User: A helical minibinder has to sit on a surface of the target that is largely greasy and aromatic, with Phe22, Tyr23, Trp26, Ile30, Ile35 and Leu173 close together, yet edged by positive Arg172 and Lys180 and by polar groups such as Ser16, Ser31 and Asn84. How does one small protein satisfy all of that? The target is the ubiquinone/menaquinone biosynthesis C-methyltransferase UbiE, possibly only one domain of it.
Target sequence: MNTASDKSIAGQAVYSKKVLSFYDLWVLGISNSLIWKCRTKKILHWMNQSLTANHLDVGVGTGFYLEHCTFPATDVRLGILDLNSNSLEVTAKRASRYTPEVYQADILQPLPEQSQKFDSVSLNYLLHCLPGNLETKATLFDHLAPWLNPGATISGSTILQAGVPRSFVAKRLMHVYNQKQIFSNASDNLDALQSQLSSRYTDVELEVIGCVALFRAHCNPH
The binder has 65 residues.
Starting binder sequence: GLKDLLEKFIDAYVEMEAVFYRPRSYHNKDSDDDLVEEIKKQLKKFIKVLKELLKALKKLDKKKQ

The predicted pose of the binder on its target:
Amino acid sequence: MNTASDKSIAGQAVYSKKVLSFYDLWVLGISNSLIWKCRTKKILHWMNQSLTANHLDVGVGTGFYLEHCTFPATDVRLGILDLNSNSLEVTAKRASRYTPEVYQADILQPLPEQSQKFDSVSLNYLLHCLPGNLETKATLFDHLAPWLNPGATISGSTILQAGVPRSFVAKRLMHVYNQKQIFSNASDNLDALQSQLSSRYTDVELEVIGCVALFRAHCNPH
Amino acid sequence: GLKDLLEKFIDAYVEMEAVFYRPRSYHNKDSDDDLVEEIKKQLKKFIKVLKELLKALKKLDKKKQ
Repeated sequence: MNTASDKSIAGQAVYSKKVLSFYDLWVLGISNSLIWKCRTKKILHWMNQSLTANHLDVGVGTGFYLEHCTFPATDVRLGILDLNSNSLEVTAKRASRYTPEVYQADILQPLPEQSQKFDSVSLNYLLHCLPGNLETKATLFDHLAPWLNPGATISGSTILQAGVPRSFVAKRLMHVYNQKQIFSNASDNLDALQSQLSSRYTDVELEVIGCVALFRAHCNPH
Repeated sequence: GLKDLLEKFIDAYVEMEAVFYRPRSYHNKDSDDDLVEEIKKQLKKFIKVLKELLKALKKLDKKKQ
């Protein structure tokens, strides 16, 4: 158990709706807007542009994005994948209107066989919590490949150390969060992210907002 | 000075977010209530630091006259 999911708020305990509301306000509201300089609505917008009606969310956290995103259809197949069973439980409840398929797995390890592949996958705020450098972290994309249909859309967001602007406060908080293992992004930089995506996917798009890189790419259509 | 206040801001912010990531004792039957009280405590500390920062910024504007 060496993934970022072990350190998430959902991984510590099942919290009441009041506690989740404080978490959403503080982490997703204040930190994103004031510290990382990337409003959560920007991440939601990027996600909404990338969703299909056959979607997998990896690294689900508290389920915030799945609760507030807008799928392009009324009949949606949703899968959720996380190492932490508490994160999956909280998220399955928040996204219960989609009756999500629940997959407990470590994305940094090979995944079980999946006969019904997905057309889109999202990885929001996952990479900066995974151990290693981006080359090592990007093995998760290799593990996802058998679960994705040709031409599938990959999208996500991550907080970077380099290749992005960082305020004094952002630099100090990133340092402390890495020391406390809340983050594991000391080696994460924009050029490395670009390289790992481009080596695997076509039509790679990267947008930097504050300290956050938003990415989108497509699996080979063949 | 202002640098000292920014260090206090960092410390308060870290302590506030740490509440969400601390291991919790299994034996605590009122763990949500304890967590809410800890959140209130840390939020009050954070608000105090923000007020001190605002005062310091207002003094900087006056000194430029």

Expert: It needs nonpolar side chains over the greasy part and well-matched polar ones at the edges. Every structure and binding effect we discuss is a computer prediction; none has been measured at the bench. The starting design has no reliably modelled placement on the target, so its contacts can't be listed. It serves as the first template, and each mutant is compared with the template of the moment.

User: The first mutant combines three substitutions where the first helix runs into the loop: Pro23 to Met, Arg24 to Asn and Tyr26 to Pro. Is it likely to make the binder stickier toward the target?

Expert: Yes, it is predicted to be stickier, and it becomes the template. A dependable pose now appears. Met23 lies against the target's Tyr15 and Val19, while its backbone hydrogen-bonds to Tyr15 and Asn84. Asn24 hydrogen-bonds to the backbone of Gly61 and to Ser87, and Pro26 only grazes Asp82 and Leu83. A small, uncharged amide probably suits that polar corner, but the three changes came together, so none can claim the gain.

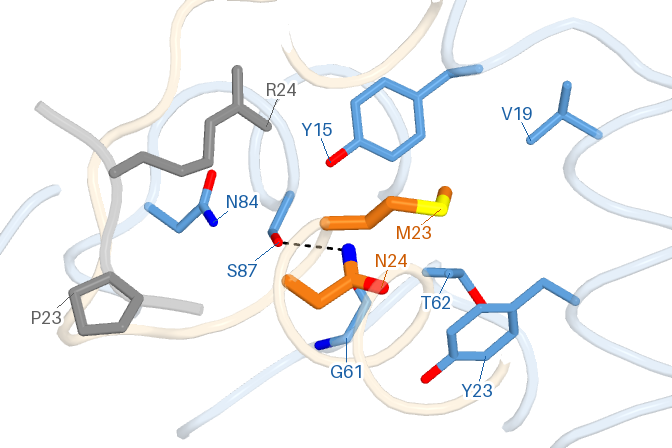
Close-up of Pro23 to Met and Arg24 to Asn, with the old side chains in gray, the new ones in orange and target residues including Tyr15, Val19, Gly61, Asn84 and Ser87 in blue. Only one of the repeated predictions is pictured each time, with dashes for its possible hydrogen bonds; a bond that most other predictions lack is treated as absent in the text.

User: Next come Asp11 to Glu, Tyr13 to Val and Asp33 to Phe. In the template, Asp11 forms a salt bridge with the target's Arg172. Tyr13 hydrogen-bonds to Trp26 and Ser31 and rests on Trp26, Ile30, Ile35 and Leu173. Asp33, on the second helix, makes slight contact with Ala10. What consequence does this mutant have for binding?

Expert: Binding is predicted to become weaker, so the template stays. The pose shifts. Glu11 pairs with Lys180 instead of Arg172, Val13 keeps only a light touch on Tyr177, and Phe33 brushes Asn84 and Asn86. Valine has neither the ring nor the hydroxyl of tyrosine, which may explain part of the loss, though the three substitutions can't be separated.

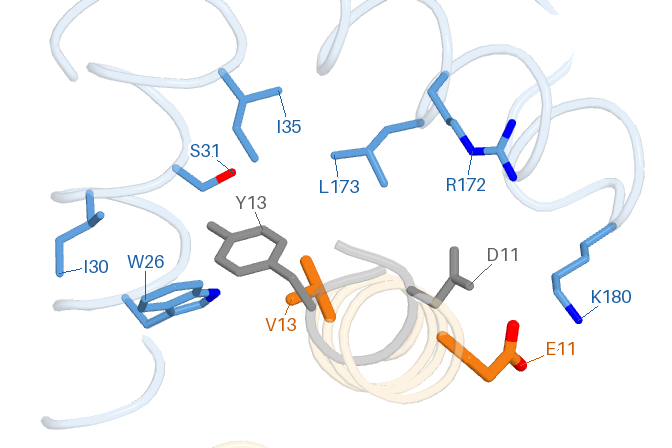
Close-up of Tyr13 to Val and Asp11 to Glu, with target residues Trp26, Ile30, Ser31, Ile35, Arg172, Leu173 and Lys180.

User: Now a single substitution in the loop, His27 to Asp. His27 hydrogen-bonds to the backbone of the target's Cys129 and lies against Leu130 and Pro131. Any predicted binding benefit?

Expert: Yes, a predicted benefit, and this mutant is the new template. Asp27 itself has no lasting contact with the target. The pose moves instead: the binder's Ile10 now meets Val169 and Leu173, and Val14 reaches Lys180, while Asp11 loses its salt bridge with Arg172. The contacts don't show why the trade pays off, only that the histidine's own contacts seem dispensable.

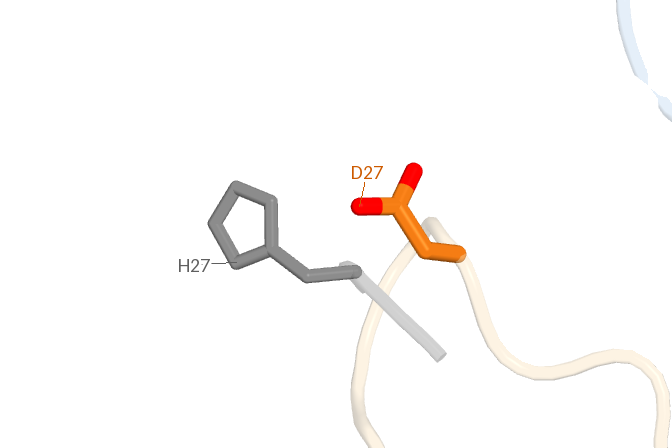
Close-up of His27 to Asp, where no target residue is near enough to be drawn.

User: One position along is Asn28, which hydrogen-bonds to the target's Tyr15. Should I prioritize Asn28 to Phe when choosing which binders to make?

Expert: No, deprioritize it in this template; predicted binding falls, and the template is kept. Phe28 lies against Tyr15 in place of the hydrogen bond. Elsewhere, Glu17 gains hydrogen bonds to Ser31 and Tyr177, while Ile10 leaves Val169 and Tyr21 loses its hydrogen bond to the backbone of Gln181. With contacts moving both ways, the cause stays unclear.

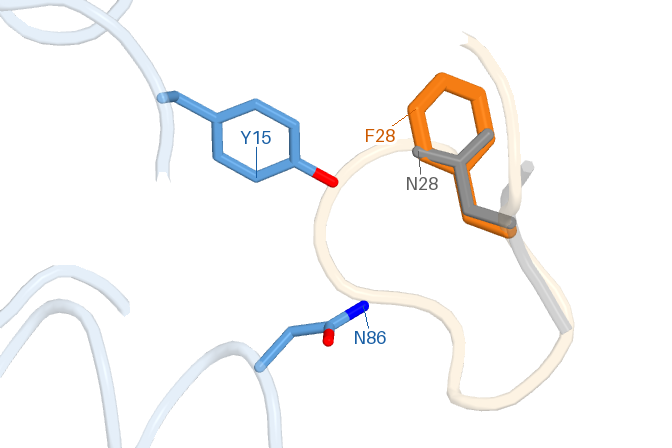
Close-up of Asn28 to Phe, with target residues Tyr15 and Asn86.

User: Back on the first helix, Met16 covers the target's Phe22 and Trp26. What is the net effect on binding when the template is altered to give the Met16 to Leu mutant?

Expert: No net effect is predicted, so the template doesn't change. Leu16 keeps Trp26 but no longer reaches Phe22. Both side chains are nonpolar and of similar bulk, which probably makes them near-equivalents here.

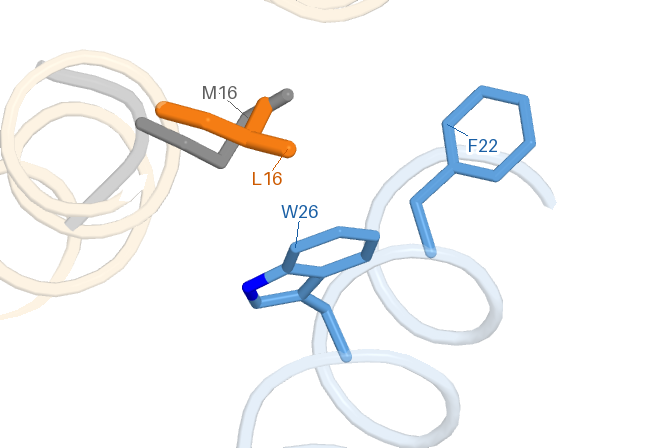
Close-up of Met16 to Leu, with target residues Phe22 and Trp26.

User: The next mutant has Val14 to Met, Glu17 to Arg and Asp32 to Asn. Val14 touches the target's Val176, Tyr177 and Lys180. Glu17 touches Tyr177 and Ile182. Asp32, on the second helix, lies against Ser16 and hydrogen-bonds to both its side chain and its backbone. Is this one likely to be stickier?

Expert: No, it is predicted to be much less sticky, and the template stays. Met14 keeps the old contacts and adds Leu173. Arg17 moves to Val27 and hydrogen-bonds to Tyr177. Asn32 now lies against Tyr15, without the hydrogen bonds to Ser16. Losing that polar match is a plausible part of the cost, but the three changes can't be told apart.

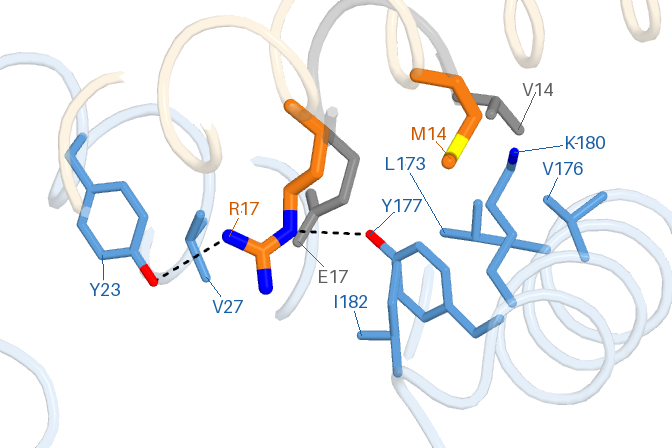
Close-up of Glu17 to Arg and Val14 to Met, with target residues Tyr23, Val27, Leu173, Val176, Tyr177, Lys180 and Ile182.

User: Phe20, also on the first helix, sits on the target's Phe22, Tyr23, Trp26 and Val27. What consequence does Phe20 to Leu have for binding?

Expert: Essentially none; predicted binding is unchanged and the template stands. Leu20 meets the same four residues. This patch seems to ask for a sizeable nonpolar side chain, not specifically for a ring.

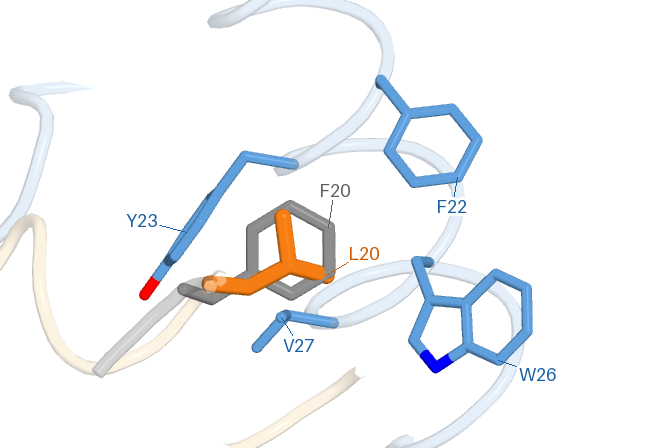
Close-up of Phe20 to Leu, with target residues Phe22, Tyr23, Trp26 and Val27.

User: Then take Phe20 to Leu again, now joined by Val14 to Ser and Ser31 to Thr. Val14 still touches Val176, Tyr177 and Lys180, and the binder's Ser31, in the loop, touches nothing on the target. Any predicted benefit from the set?

Expert: Yes, a predicted benefit, and all three substitutions enter the template. Ser14 keeps Val176 and Tyr177 but gives up Lys180. Leu20 holds its four contacts, and Thr31 just reaches the target's Gln12. Since Leu20 alone made little difference, the gain probably depends on Ser14, Thr31 or the combination. The contacts don't say which.

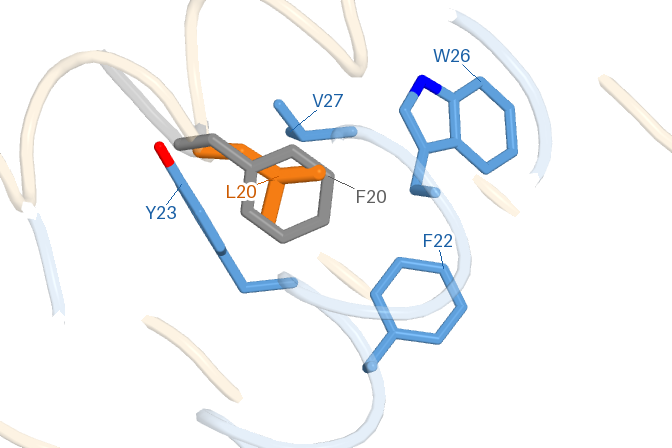
Close-up of Phe20 to Leu in the mutant that also carries Val14 to Ser and Ser31 to Thr, with target residues Phe22, Tyr23, Trp26 and Val27.

User: From that template, consider Tyr13 to Arg, Tyr21 to Val and Leu35 to Glu. Tyr13 lies on the target's Trp26, Ile30, Ile35 and Leu173 and hydrogen-bonds to Ser31, side chain and backbone. Tyr21 covers Ile182, and Leu35, on the second helix, covers Tyr15. Should I prioritize this mutant?

Expert: No, deprioritize it; predicted binding falls sharply, and the template is retained. The model no longer finds a trustworthy placement, so there are no new contacts to describe. Two of the changes put a charge where a largely nonpolar contact had been, which likely hurts, although the share of each substitution is unknown.

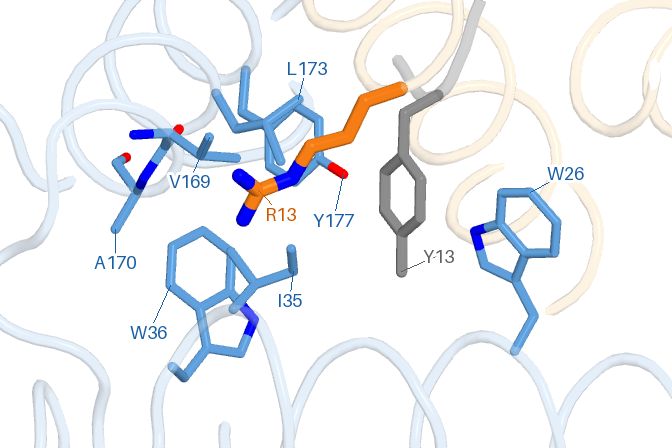
Close-up of Tyr13 to Arg, laid onto the earlier design's pose, with target residues Trp26, Ile35, Trp36, Val169, Ala170, Leu173 and Tyr177.

User: Ala18, on the first helix, makes only light contact with the target's Lys180 and Ile182. What is the net effect of Ala18 to Ile?

Expert: A net gain in predicted binding, and Ile18 joins the template. It now lies firmly against Tyr177, Lys180 and Ile182. As this is a lone substitution, the gain belongs to it, and the likely reason is that a larger nonpolar side chain covers more of this surface than alanine's methyl can.

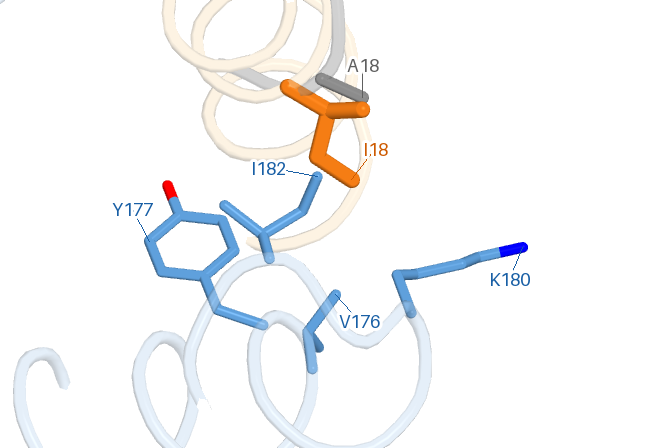
Close-up of Ala18 to Ile, with target residues Val176, Tyr177, Lys180 and Ile182.

User: Next, three added rings: Leu6 to Phe, Asn28 to Phe and Leu43 to Phe. Leu6, early in the first helix, touches the target's Phe168. Asn28 hydrogen-bonds to Tyr15. Leu43, on the second helix, lightly meets Phe22 and Trp26. Is the binder likely to become stickier?

Expert: No, its stickiness is predicted to stay about the same, so the template remains. Phe6 adds Val169 to Phe168, Phe28 swaps the hydrogen bond for contact with Tyr15's side chain, and Phe43 settles more fully on Phe22 and Trp26. More aromatic contact doesn't translate into a predicted gain here, and the contacts don't explain why.

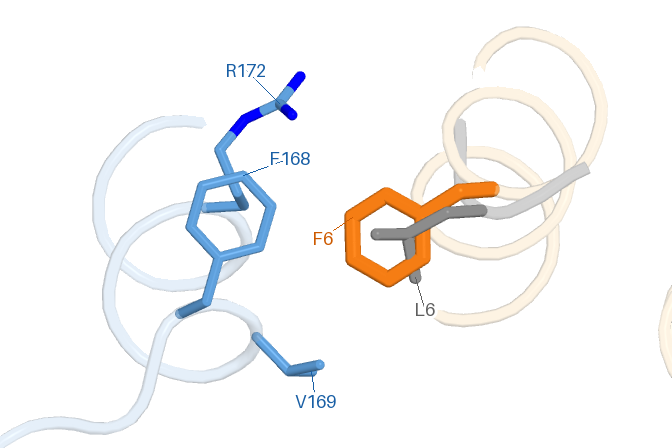
Close-up of Leu6 to Phe, with target residues Phe168, Val169 and Arg172.

User: What about Asn28 to Phe on its own in this template, where Asn28 still hydrogen-bonds to the target's Tyr15?

Expert: It has next to no predicted consequence for binding, and the template is kept. Phe28 again rests on Tyr15 instead of hydrogen-bonding to it, and Ser14 touches Val176. The same substitution looked harmful in the earlier template, so its effect seems to depend on the rest of the binder.

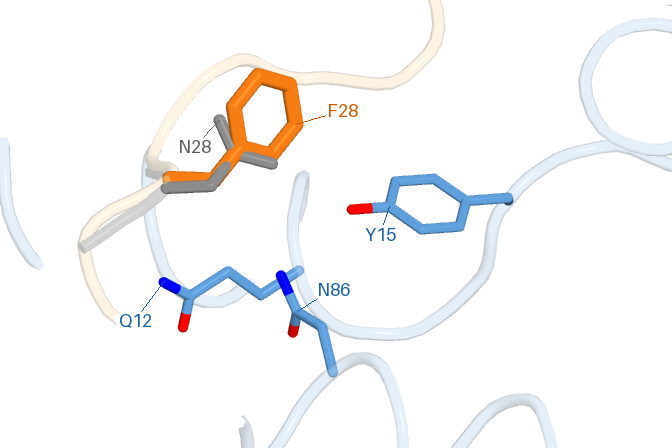
Close-up of Asn28 to Phe as a lone substitution, with target residues Gln12, Tyr15 and Asn86.

User: And Leu6 to Phe alone, starting from leucine's contact with the target's Phe168? Any benefit?

Expert: No clear benefit and no clear harm are predicted, so the template stays. Phe6 meets Val169 and Arg172 rather than Phe168. One nonpolar side chain seems to serve about as well as the other at this position.

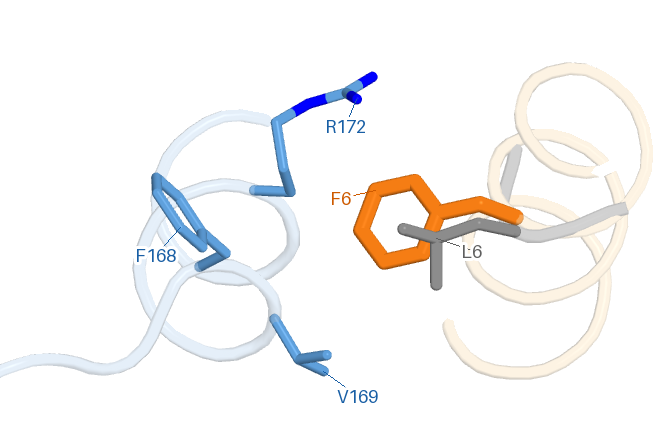
Close-up of Leu6 to Phe as a lone substitution, with target residues Phe168, Val169 and Arg172.

User: The next mutant carries Glu17 to Arg, Pro26 to Arg and Asp27 to Met. Glu17 now lies against the target's Trp26 and Tyr177 and hydrogen-bonds to Ser31 and Tyr177. Pro26 touches Leu83, and Asp27 touches nothing. Should I prioritize it?

Expert: No, leave it low on the list; predicted binding falls, and the template holds. Arg17 contacts Val27, Tyr177 and Ile182 but has lost both hydrogen bonds. Arg26 only skims Asn84, and Met27 stays clear of the target. Reversing the charge at position 17 may be part of the problem, but the other two changes can't be excluded.

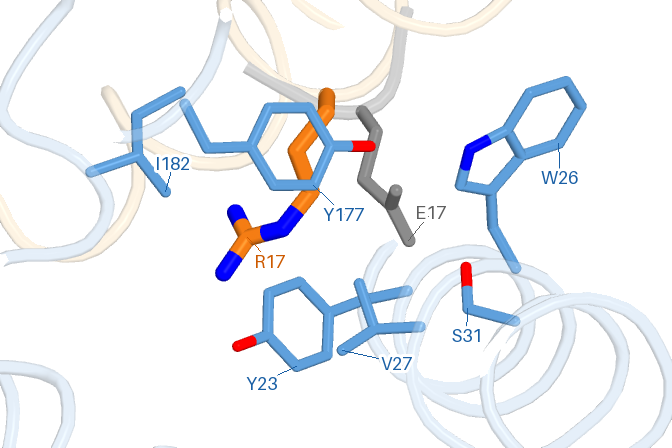
Close-up of Glu17 to Arg, with target residues Tyr23, Trp26, Val27, Ser31, Tyr177 and Ile182.

User: In the loop, Asp30 has a faint contact with the target's Tyr15. What is the net effect of Asp30 to Leu?

Expert: Practically no net effect is predicted, and the template is unchanged. Leu30 has the same faint contact with Tyr15, while Leu35 picks up Val19. A side chain so little engaged probably has little influence, whether charged or nonpolar.

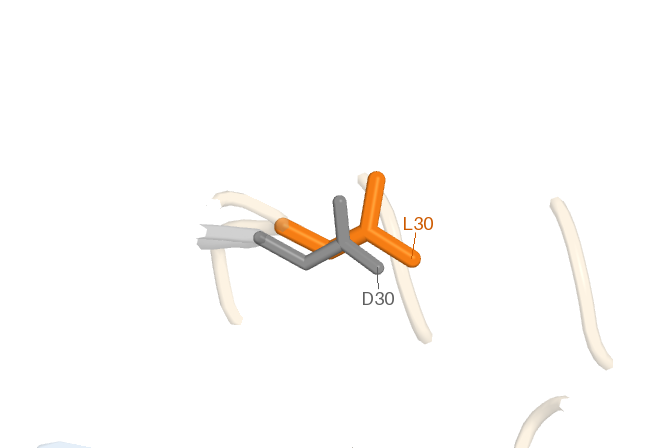
Close-up of Asp30 to Leu, where no target residue is near enough to be drawn.

User: Now Met23 to Asn, Ser25 to Thr and Asp30 to Tyr together. Met23 lies on the target's Tyr15, Val19 and Tyr23, and its backbone hydrogen-bonds to Tyr15 and Asn84. Ser25's backbone also hydrogen-bonds to Asn84, and Asp30 is still only near Tyr15. Is this mutant likely to be stickier?

Expert: No, it is predicted to be far less sticky, and the template is kept. Asn23 touches only Tyr15, the backbone hydrogen bonds at 23 and 25 are gone, Thr25 just grazes Asn84, and Tyr30 has no contact. A shorter, polar side chain is probably a poor replacement for methionine on this nonpolar patch, though the changes were made together.

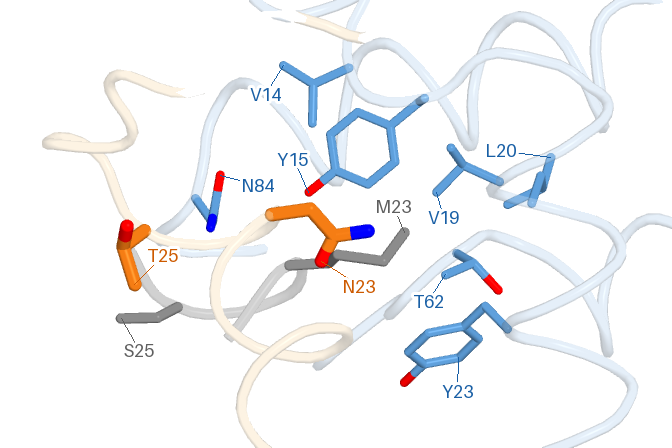
Close-up of Met23 to Asn and Ser25 to Thr, with target residues Val14, Tyr15, Val19, Leu20, Tyr23, Thr62 and Asn84.

User: Glu17 to Asp keeps the charge and shortens the side chain. Glu17 touches the target's Trp26 and Tyr177 and hydrogen-bonds to Ser31 and Tyr177. What does the substitution do to binding?

Expert: It is expected to weaken binding, so glutamate stays in the template. Asp17 keeps Tyr177 and hydrogen-bonds to Trp26, but loses Ser31. Ile18 and Tyr21 also let go of Tyr177. With no other substitution involved, length appears to matter here as well as charge.

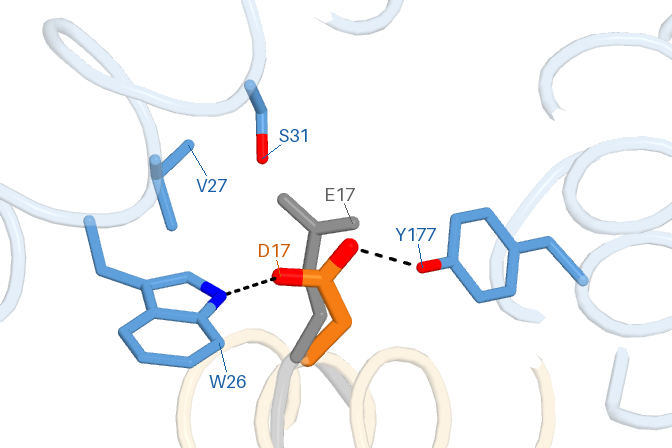
Close-up of Glu17 to Asp, with target residues Trp26, Val27, Ser31 and Tyr177.

User: Last, Phe9 to Ile, Arg22 to Lys and Asn28 to Val. Phe9 just reaches the target's Val169, Arg22 lies along Ile182, and Asn28 hydrogen-bonds to Tyr15. Any predicted benefit?

Expert: None; as a set it is a predicted liability, and the template stands. Ile9 and Lys22 have no lasting contact, and Val28 only skims Tyr15 and Asn86. Valine can't replace asparagine's side-chain hydrogen bond, which may contribute, but the three effects can't be separated.

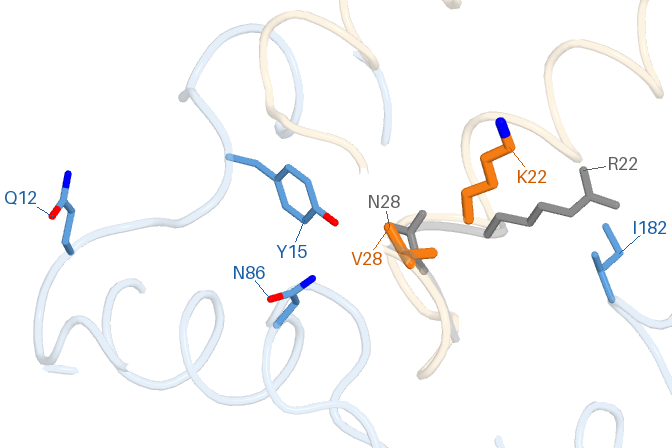
Close-up of Asn28 to Val and Arg22 to Lys, with target residues Gln12, Tyr15, Asn86 and Ile182.

User: So which design finishes best?

Expert: The template carrying Ser14, Ile18, Leu20, Met23, Asn24, Pro26, Asp27 and Thr31. It is predicted to bind far better than the starting design, with a confidently modelled interface.
Final binder sequence: GLKDLLEKFIDAYSEMEIVLYRMNSPDNKDTDDDLVEEIKKQLKKFIKVLKELLKALKKLDKKKQ

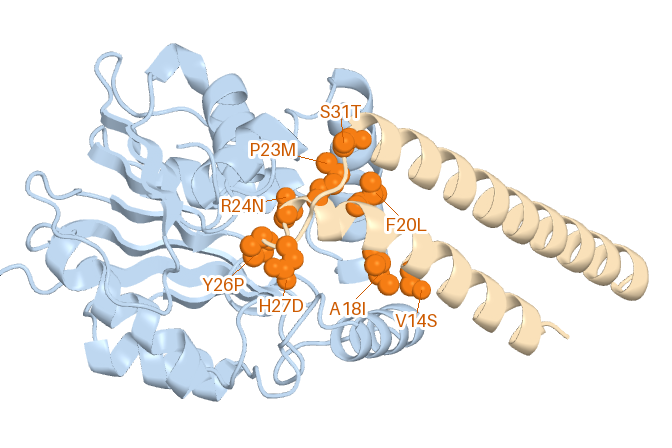
The whole final complex, with the target in pale blue, the binder in pale orange and the side chains that differ from the start as orange spheres.

User: What, then, does this target want from a binder?

Expert: The predictions favor a first helix that carries most of the interface. Its nonpolar positions are 6, 16, 18, 20 and 23. Isoleucine at 18 has the clearest support, because it helped on its own. Leucine or phenylalanine serves at 6 and 20, and methionine or leucine at 16. Methionine looks suitable at 23, though the evidence comes from grouped changes.

Tyrosine at 13 offers both a ring and a hydrogen bond to the target's Ser31; valine and arginine there both appeared in weaker mutants, always in company. Position 17 wants glutamate: aspartate alone was predicted to be worse, and arginine was in two losing groups. At the edges, Asn24 and Asp32 supply hydrogen bonds that seem worth keeping, while Asn28 is negotiable, since phenylalanine hurt in one template and not in another.

What to avoid, with less certainty because the changes were grouped, is placing charge at 13 or 35, where the binder meets nonpolar and aromatic surface. Nor does adding rings for their own sake find support. Loop position 30 tolerates leucine, and aspartate at 27 was predicted to be better than histidine despite touching nothing, a reminder that visible contacts don't explain everything.